# Side-chain changes in a nanobody against human Alsin (ALS2)

Alsin target sequence: GYIASLHELATTERRFYSKLSDIKSQILRPLLSLENLGTTTTVQLLQEVASRFSKLCYLIGQHGASLSSFLHGVKEARSLVILKHSSLFLDSYTEYCTSITNFLVMGGFQLLAKPAIDFLNKNQELLQDLSEVNDENTQLMEILNTLFFLPIRRLHNYAKVLLKLATCFEVASPEYQKLQDSSSCYECLALHLGRK

Starting nanobody, numbered sequentially: EVQLVESGGGVVQPGRSLRLSCAASGFTFREHVMHWVRQAPGKGLEWIGNIYFSGHTHYNPSLKSLVTISRDDSTNTLYLQMNSLRAEDTAIYYCARMSYDVWTGESHSFDSWGKGTLVTVSS

This is the structural model for those sequences.
Amino acid sequence: GYIASLHELATTERRFYSKLSDIKSQILRPLLSLENLGTTTTVQLLQEVASRFSKLCYLIGQHGASLSSFLHGVKEARSLVILKHSSLFLDSYTEYCTSITNFLVMGGFQLLAKPAIDFLNKNQELLQDLSEVNDENTQLMEILNTLFFLPIRRLHNYAKVLLKLATCFEVASPEYQKLQDSSSCYECLALHLGRK
Amino acid sequence: EVQLVESGGGVVQPGRSLRLSCAASGFTFREHVMHWVRQAPGKGLEWIGNIYFSGHTHYNPSLKSLVTISRDDSTNTLYLQMNSLRAEDTAIYYCARMSYDVWTGESHSFDSWGKGTLVTVSS
């Protein structure tokens, strides 16, 4: 029911935050600390990815902490952060996904200098664990794509949880309509950002 | 340039209430976790609490009954309401912006600070 769906949202958001934090600290920060990373353009695009990733991570962390408090109080669905502040979420996900798409269109990880490629190869097991890719024969570039597009998967998950929450209300109710509309917005964005 | 300017400090009698303000500029205030921290004379920094973009707050357990943090994103202003003030609440009060690099908790990394406002509680 309603409380169970809120627990699902809270639990999965903390897990997602933990994963983003690990990607930032174990992959992005060390990678960007290398002296010879690539051309000026490639470095600038990757720095933008890292900047938008960090901002998204910051948002997700705040959301996770807010959900803990939300669960302790009996609160209306309209006060859920992903409903009340949806523009902040949608914009942050869009900015991030735009940054990674721009990086990949311009050649992406394949255009990094040898020290960066060596770092990524040395850490392939970690990258595979973080991306949850099961096939040990998966190529490094596919692992990296899967890893850096995890936020699109999260958008789909938001849409699903919002639909579960909507089923707790009458179809004619304002609560149902808000939850359904928001779910559609997150799903529509996920589909738009996922096209390739 | 990021700027945080505290105001509302002064001399107050024990038992009174006081509201401090922090005017923010040079960044998108509504996106950031904001904190209040204080430093009593001769003491280290003491964390008071924070407030998220959502309005959700966390407080130092020892101060929870005495303080309320709020924000007004339309005026880029952070507030600290303090009640039942005591002599030990005499301190310089700072507002601070949390760095993107940390998750919430009792230990914090701040990338911007105000100059502080002095609150003196004395008869």
């Amino acid at each position: 029911g309603y409380i169970a769906s809120l627990h699902e949202l809270a639990t999965t958001e903390r897990r997602f935050y933990s994963k983003l934090s690990d990607i930032k600290s174990q992959i992005l920060r060390p990678l960007l600390s290398l002296e010879n990373l690539g051309t000026t353009t490639t470095v600038q695009l990757l720095q933008e990815v890292a900047s938008r990733f960090s901002k998204l991570c910051y948002l997700i962390g705040q959301h996770g902490a807010s959900l803990s408090s939300f669960l302790h109080g009996v609160k209306e669905a309209r006060s859920l952060v992903i409903l009340k502040h949806s523009s902040l979420f949608l914009d942050s996900y869009t900015e991030y996904c735009t940054s990674i798409t721009n990086f990949l269109v311009m050649g992406g990880f394949q255009l990094l200098a040898k020290p960066a490629i060596d770092f990524l190869n040395k850490n392939q097991e970690l990258l595979q664990d973080l991306s949850e890719v099961n096939d040990e024969n998966t190529q490094l570039m596919e692992i990296l794509n899967t890893l850096f597009f995890l936020p699109i998967r999260r958008l789909h998950n938001y849409a699903k949880v919002l639909l579960k929450l909507a089923t707790c209300f009458e179809v004619a109710s304002p609560e149902y309509q808000k939850l359904q509309d928001s779910s559609s917005c997150y799903e529509c964005l996920a589909l738009h950002l996922g096209r390739k | 340039e990021v700027q945080l300017v505290e105001s509302g400090g002064g001399v107050v009698q024990p038992g009174r209430s006081l509201r401090l303000s922090c005017a923010a500029s040079g960044f998108t205030f509504r996106e950031h976790v904001m904190h209040w921290v204080r430093q009593a004379p001769g003491k280290g920094l003491e964390w008071i609490g924070n407030i998220y973009f959502s309005g959700h707050t966390h407080y130092n357990p020892s101060l929870k009954s005495l303080v309320t943090i709020s924000r007004d994103d339309s005026t880029n202003t952070l507030y600290l309401q303090m009640n039942s003030l005591r002599a030990e609440d005499t301190a310089i009060y700072y507002c601070a912006r949390m760095s993107y690099d940390v998750w919430t908790g009792e230990s914090h990394s701040f990338d911007s600070w105000g100059k502080g406002t002095l609150v003196t509680v004395s008869s």

All structures and binding effects here are computed predictions, not experimental measurements.

## 1. Tyr100→Ser

The starting nanobody is the first template, meaning the best design so far. What happens to predicted binding with Tyr100→Ser in its CDR3 loop?

Result: Predicted binding gets weaker, so Tyr100 stays. A large aromatic side chain gives way to a small polar one, but neither design has a reliable pose, so contacts cannot explain the loss.

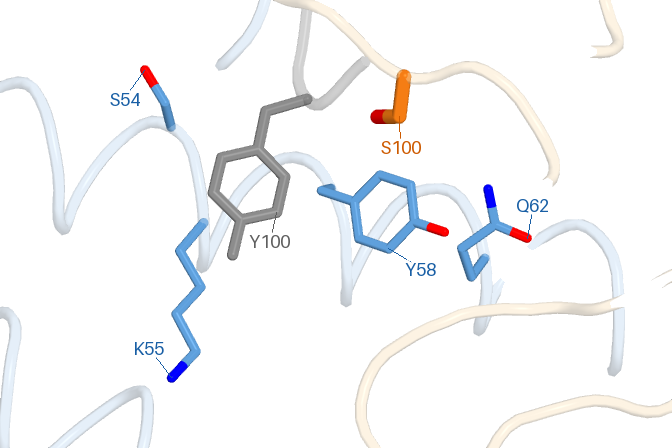
Tyr100→Ser, with the old side chain gray, the new one orange, and target Ser54, Lys55, Tyr58 and Gln62 blue. Here and below, any dashes link polar atoms that lie close in one sampled model; only those that persist from model to model count as bonds in the text.

## 2. His32→Trp

Is the variant with His32→Trp in CDR1 predicted to bind more tightly than the template?

Result: No, it is predicted to bind less tightly, and the change is dropped. Tryptophan offers a larger ring system, but the binder's placement remains uncertain, leaving the cause open.

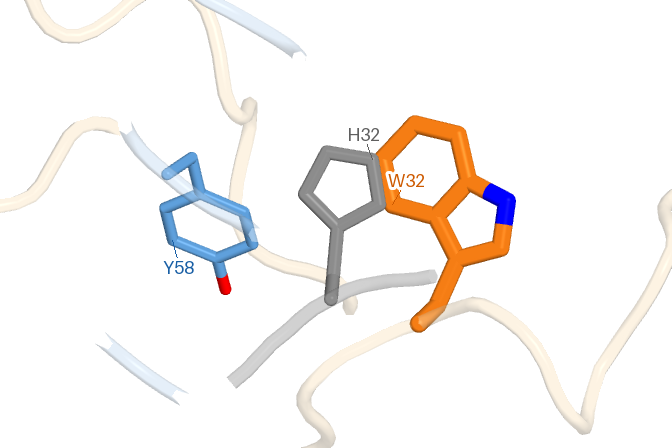
His32→Trp, shown with target Tyr58.

## 3. His32→Tyr

Is His32→Tyr, at the same CDR1 position, good or bad news for binding?

Result: It is good news for predicted binding. The binder now takes a credible pose, with its Tyr32 against target Tyr58. Since tryptophan fares worse, aromatic character alone seems insufficient, and tyrosine's size and shape may fit better. Tyr32 enters the template.

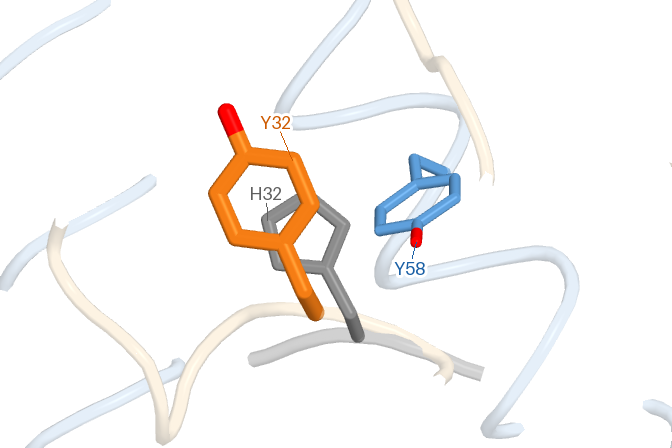
His32→Tyr, shown with target Tyr58.

## 4. Ser54→Gly

Would you expect Ser54→Gly in the binder's CDR2 to improve, impair or maintain binding?

Result: It is expected to impair binding severely. Binder Ser54 hydrogen-bonds to target Ser66 and rests against target Val81, whereas the glycine variant cannot be placed reliably. Removing the hydroxyl and loosening the backbone probably cost the loop an anchor. Ser54 stays.

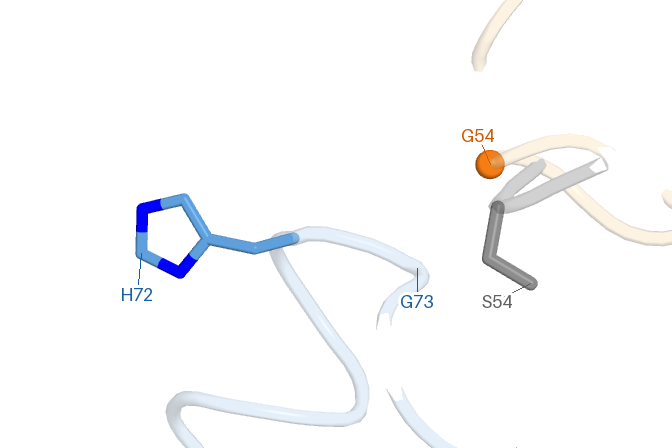
Ser54→Gly, with the old binder overlaid on the new pose and target His72 and Gly73 drawn.

## 5. Val102→Trp

Does the variant with Val102→Trp in CDR3 gain or lose affinity relative to the template?

Result: Neither; predicted affinity is about the same. Binder Val102 lies against target Lys24 and Arg29, with a backbone hydrogen bond to Arg29. Tryptophan instead meets target Leu32, Ala50 and Ser51, with a backbone hydrogen bond to target Ser54, while binder Trp103 picks up one to Arg29. The exchange appears to be an even trade, and Val102 stays.

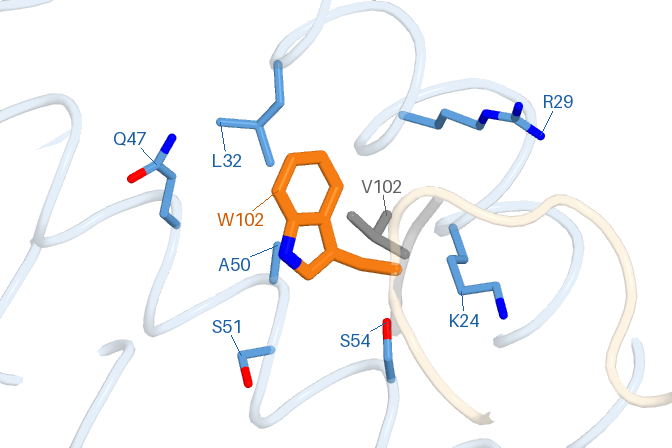
Val102→Trp, shown with target Lys24, Arg29, Leu32, Gln47, Ala50, Ser51 and Ser54.

## 6. Val102→His

What happens to binding with Val102→His?

Result: Predicted binding is roughly unchanged. The more polar histidine gives up valine's packing and its bond to target Arg29, making a backbone hydrogen bond to target Lys24. Gains elsewhere may compensate: binder Arg30 hydrogen-bonds to target Ser87 and touches target Leu88, and binder Tyr100 adds a backbone hydrogen bond to Lys24. The template stands.

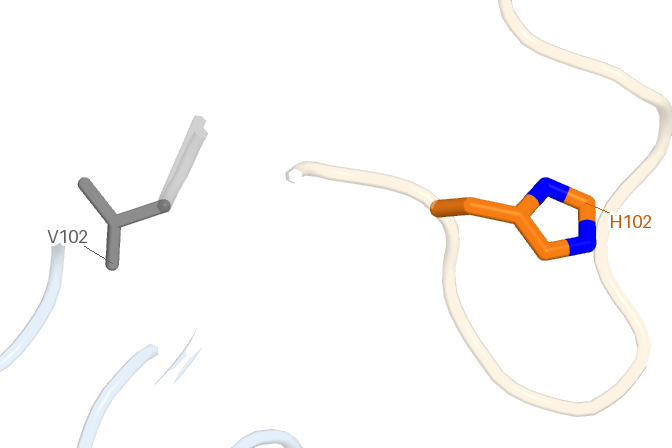
Val102→His, with the old binder overlaid on the new pose and no target residue near enough to draw.

## 7. His58→Asp

Does the variant with His58→Asp in CDR2 bind more tightly than the template in the model?

Result: No, modelled binding is less tight. Binder His58 has no consistent target contact in this template, yet aspartate leaves the pose uncertain. The negative charge may be unwelcome, but direct contacts do not explain the loss. His58 stays.

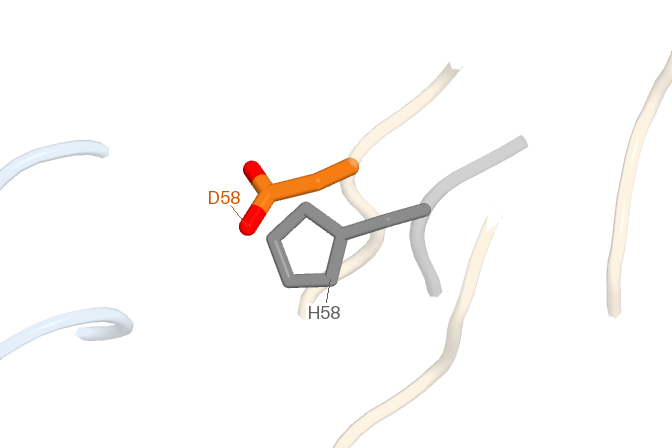
His58→Asp, with no target residue near enough to draw.

## 8. Val102→Met

Is Val102→Met in CDR3 good or bad news for binding?

Result: Neither, according to the prediction. Methionine keeps valine's contacts with target Lys24 and Arg29 and extends to target Leu28 and Leu32, while binder Arg30 meets target Leu88. The cost of ordering a flexible side chain may offset the added hydrophobic contact. Val102 stays.

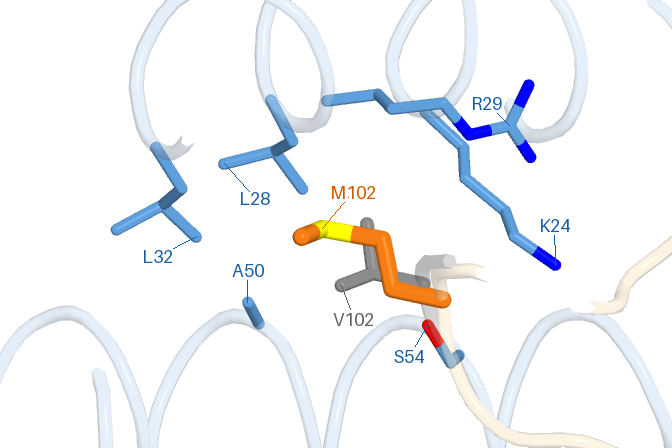
Val102→Met, shown with target Lys24, Leu28, Arg29, Leu32, Ala50 and Ser54.

## 9. Val102→Leu

Would you expect Val102→Leu to improve, impair or maintain binding?

Result: It is expected to improve binding. Leucine retains the packing against target Lys24 and Arg29 and the backbone hydrogen bond to Arg29, and also reaches Leu28 and Leu32 on that helical stretch. Methionine touches the same residues without benefit, so the partners alone do not explain the gain. Leucine's branched, less flexible side chain may fit more snugly. Leu102 enters the template.

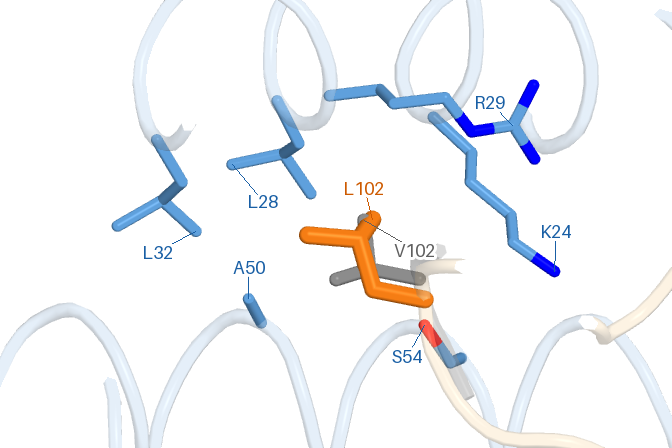
Val102→Leu, shown with target Lys24, Leu28, Arg29, Leu32, Ala50 and Ser54.

## 10. Val33→Ala/His56→Ser

Does the variant with Val33→Ala/His56→Ser, in CDR1 and CDR2 respectively, gain or lose affinity?

Result: It gains predicted affinity. Binder Ala33 keeps the backbone hydrogen bond to target Tyr58 but sheds valine's packing against target Tyr58 and Gln62. Binder Ser56 still touches target Ser66 and hydrogen-bonds to target Ser69, without histidine's packing against the latter. Smaller side chains may relieve crowding, though neither change can be credited alone. Both enter the template.

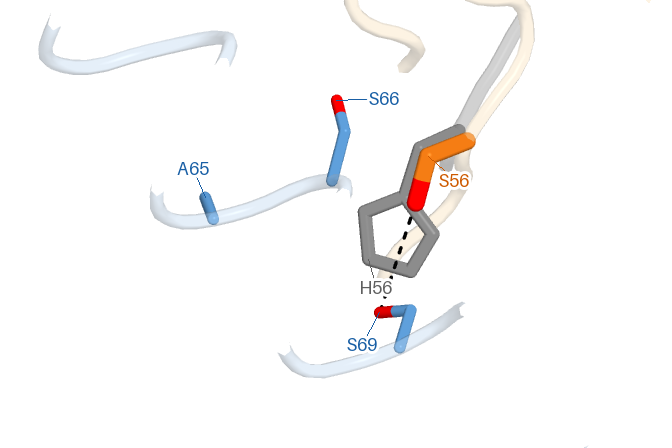
His56→Ser, shown with target Ala65, Ser66 and Ser69.

## 11. Gly105→Glu

What happens to binding with Gly105→Glu in CDR3?

Result: Very little; predicted binding holds steady. Glycine only grazes target Arg29, while glutamate forms a salt bridge with it. Binder Leu102 trades packing against target Lys24 for Ala50, and binder Glu106 meets target Tyr17. The salt bridge may only repay the cost of stripping water from its charges. Gly105 stays.

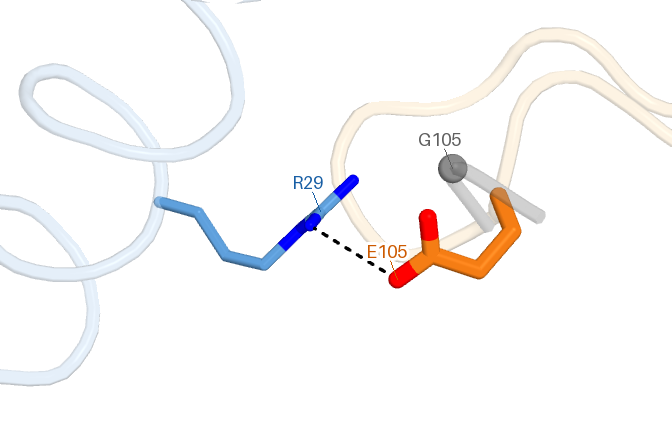
Gly105→Glu, shown with target Arg29.

## 12. Tyr100→Ser

Made in the current template, does Tyr100→Ser give tighter predicted binding?

Result: No, predicted binding is about as tight. Serine keeps contact with target Tyr58 but not target Lys55. Binder Glu31 also loses its salt bridge to Lys55, while binder Ala33 gains contact with target Gln62. The same change hurts the starting design, so its effect seems to depend on the surrounding sequence. Tyr100 stays.

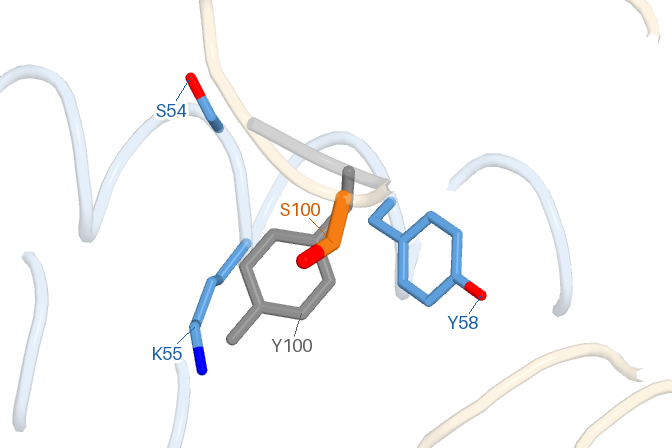
Tyr100→Ser, shown with target Ser54, Lys55 and Tyr58.

## 13. Leu102→Gln

Is Leu102→Gln in CDR3 good or bad news for binding?

Result: It is bad news for predicted binding. Glutamine merely brushes target Lys24, giving up leucine's packing and backbone hydrogen bond. Binder Trp103 loses its packing against target Arg29 and Leu32, as does binder Ser54 against target Val81. New backbone hydrogen bonds join binder Tyr100 and Trp103 to target Lys24 and Tyr17 respectively, and binder Ala33 meets target Gln62, but these appear insufficient. A polar amide probably suits this patch less well than leucine, which stays.

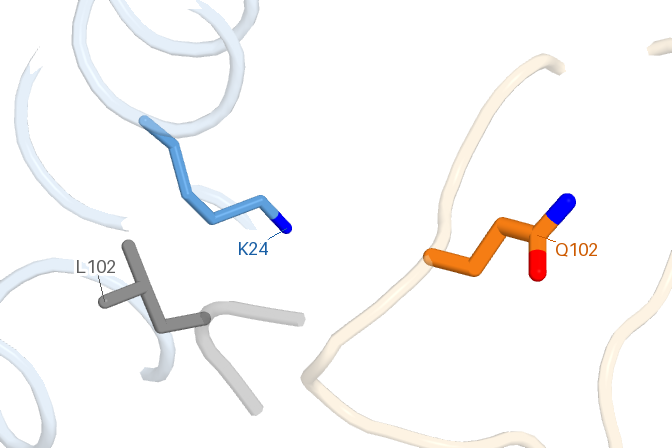
Leu102→Gln, with the old binder overlaid on the new pose and target Lys24 drawn.

## 14. Ala33→Gly

Would you expect Ala33→Gly in CDR1 to improve, impair or maintain binding?

Result: It is expected to impair binding severely. Glycine keeps the backbone hydrogen bond to target Tyr58 and adds one to target Gln62. Binder Phe53 reaches target His63, and binder Asp101 swaps its backbone hydrogen bond to target Lys24 for salt bridges with Lys24 and Arg29. However, binder Met98 and Tyr100 lose packing against target Tyr58 and Lys55 respectively. These mixed shifts do not explain so large a drop; glycine may make the loop too mobile. Ala33 stays.

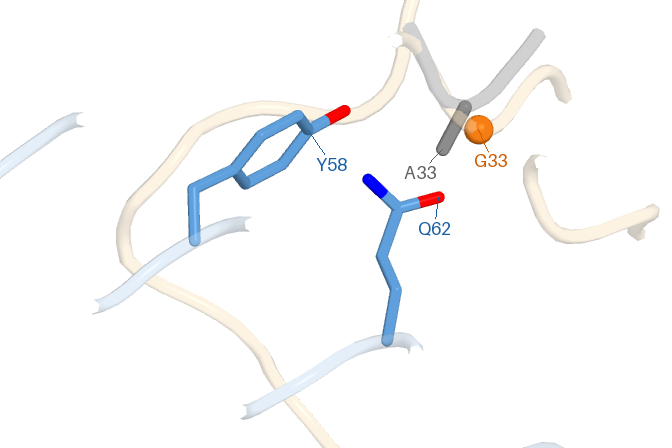
Ala33→Gly, shown with target Tyr58 and Gln62.

## What this target wants from a binder

The best design is variant 10, carrying His32→Tyr/Val33→Ala/His56→Ser/Val102→Leu. Its predicted binding is far better than the starting design's, and its interface is modelled with moderate confidence.

Final sequence: EVQLVESGGGVVQPGRSLRLSCAASGFTFREYAMHWVRQAPGKGLEWIGNIYFSGSTHYNPSLKSLVTISRDDSTNTLYLQMNSLRAEDTAIYYCARMSYDLWTGESHSFDSWGKGTLVTVSS

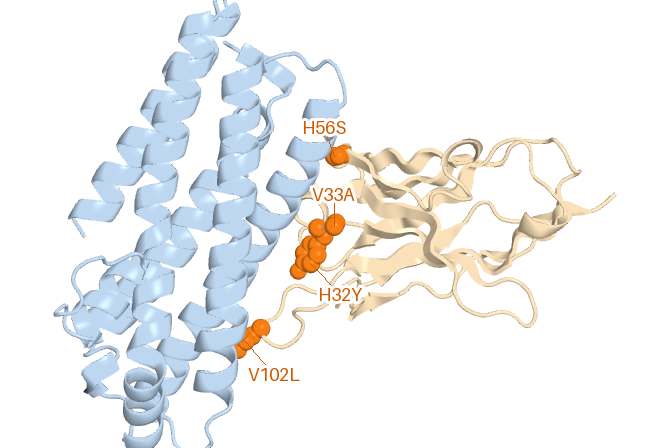
The final complex, with the target pale blue, the binder pale orange and side chains that differ from the start as orange spheres.

Around target Tyr58, the predictions favor tyrosine at binder position 32, supported by binder Met98 and Tyr100 and a backbone hydrogen bond from position 33. They favor small residues at 33 and 56, alanine and serine, tested only as a pair. Binder Glu31's salt bridge to target Lys55 appears dispensable.

In CDR2, they favor serine at 54, hydrogen-bonded to target Ser66. Binder Ser56 and His58 both hydrogen-bond to target Ser69 in the final model. Two untested binder aromatics add packing: Tyr52 against target Gln62 and Ala65, and Phe53 against target Leu59, Gln62, Val81, His85, Leu88 and Phe89.

In CDR3, they favor hydrophobic leucine at 102, which with binder Trp103 covers target Lys24, Leu28, Arg29 and Leu32. An added salt bridge from position 105 brings no clear predicted gain. The predictions argue against tryptophan at binder position 32, aspartate at 58, glutamine at 102 and, most strongly, glycine at 33 or 54.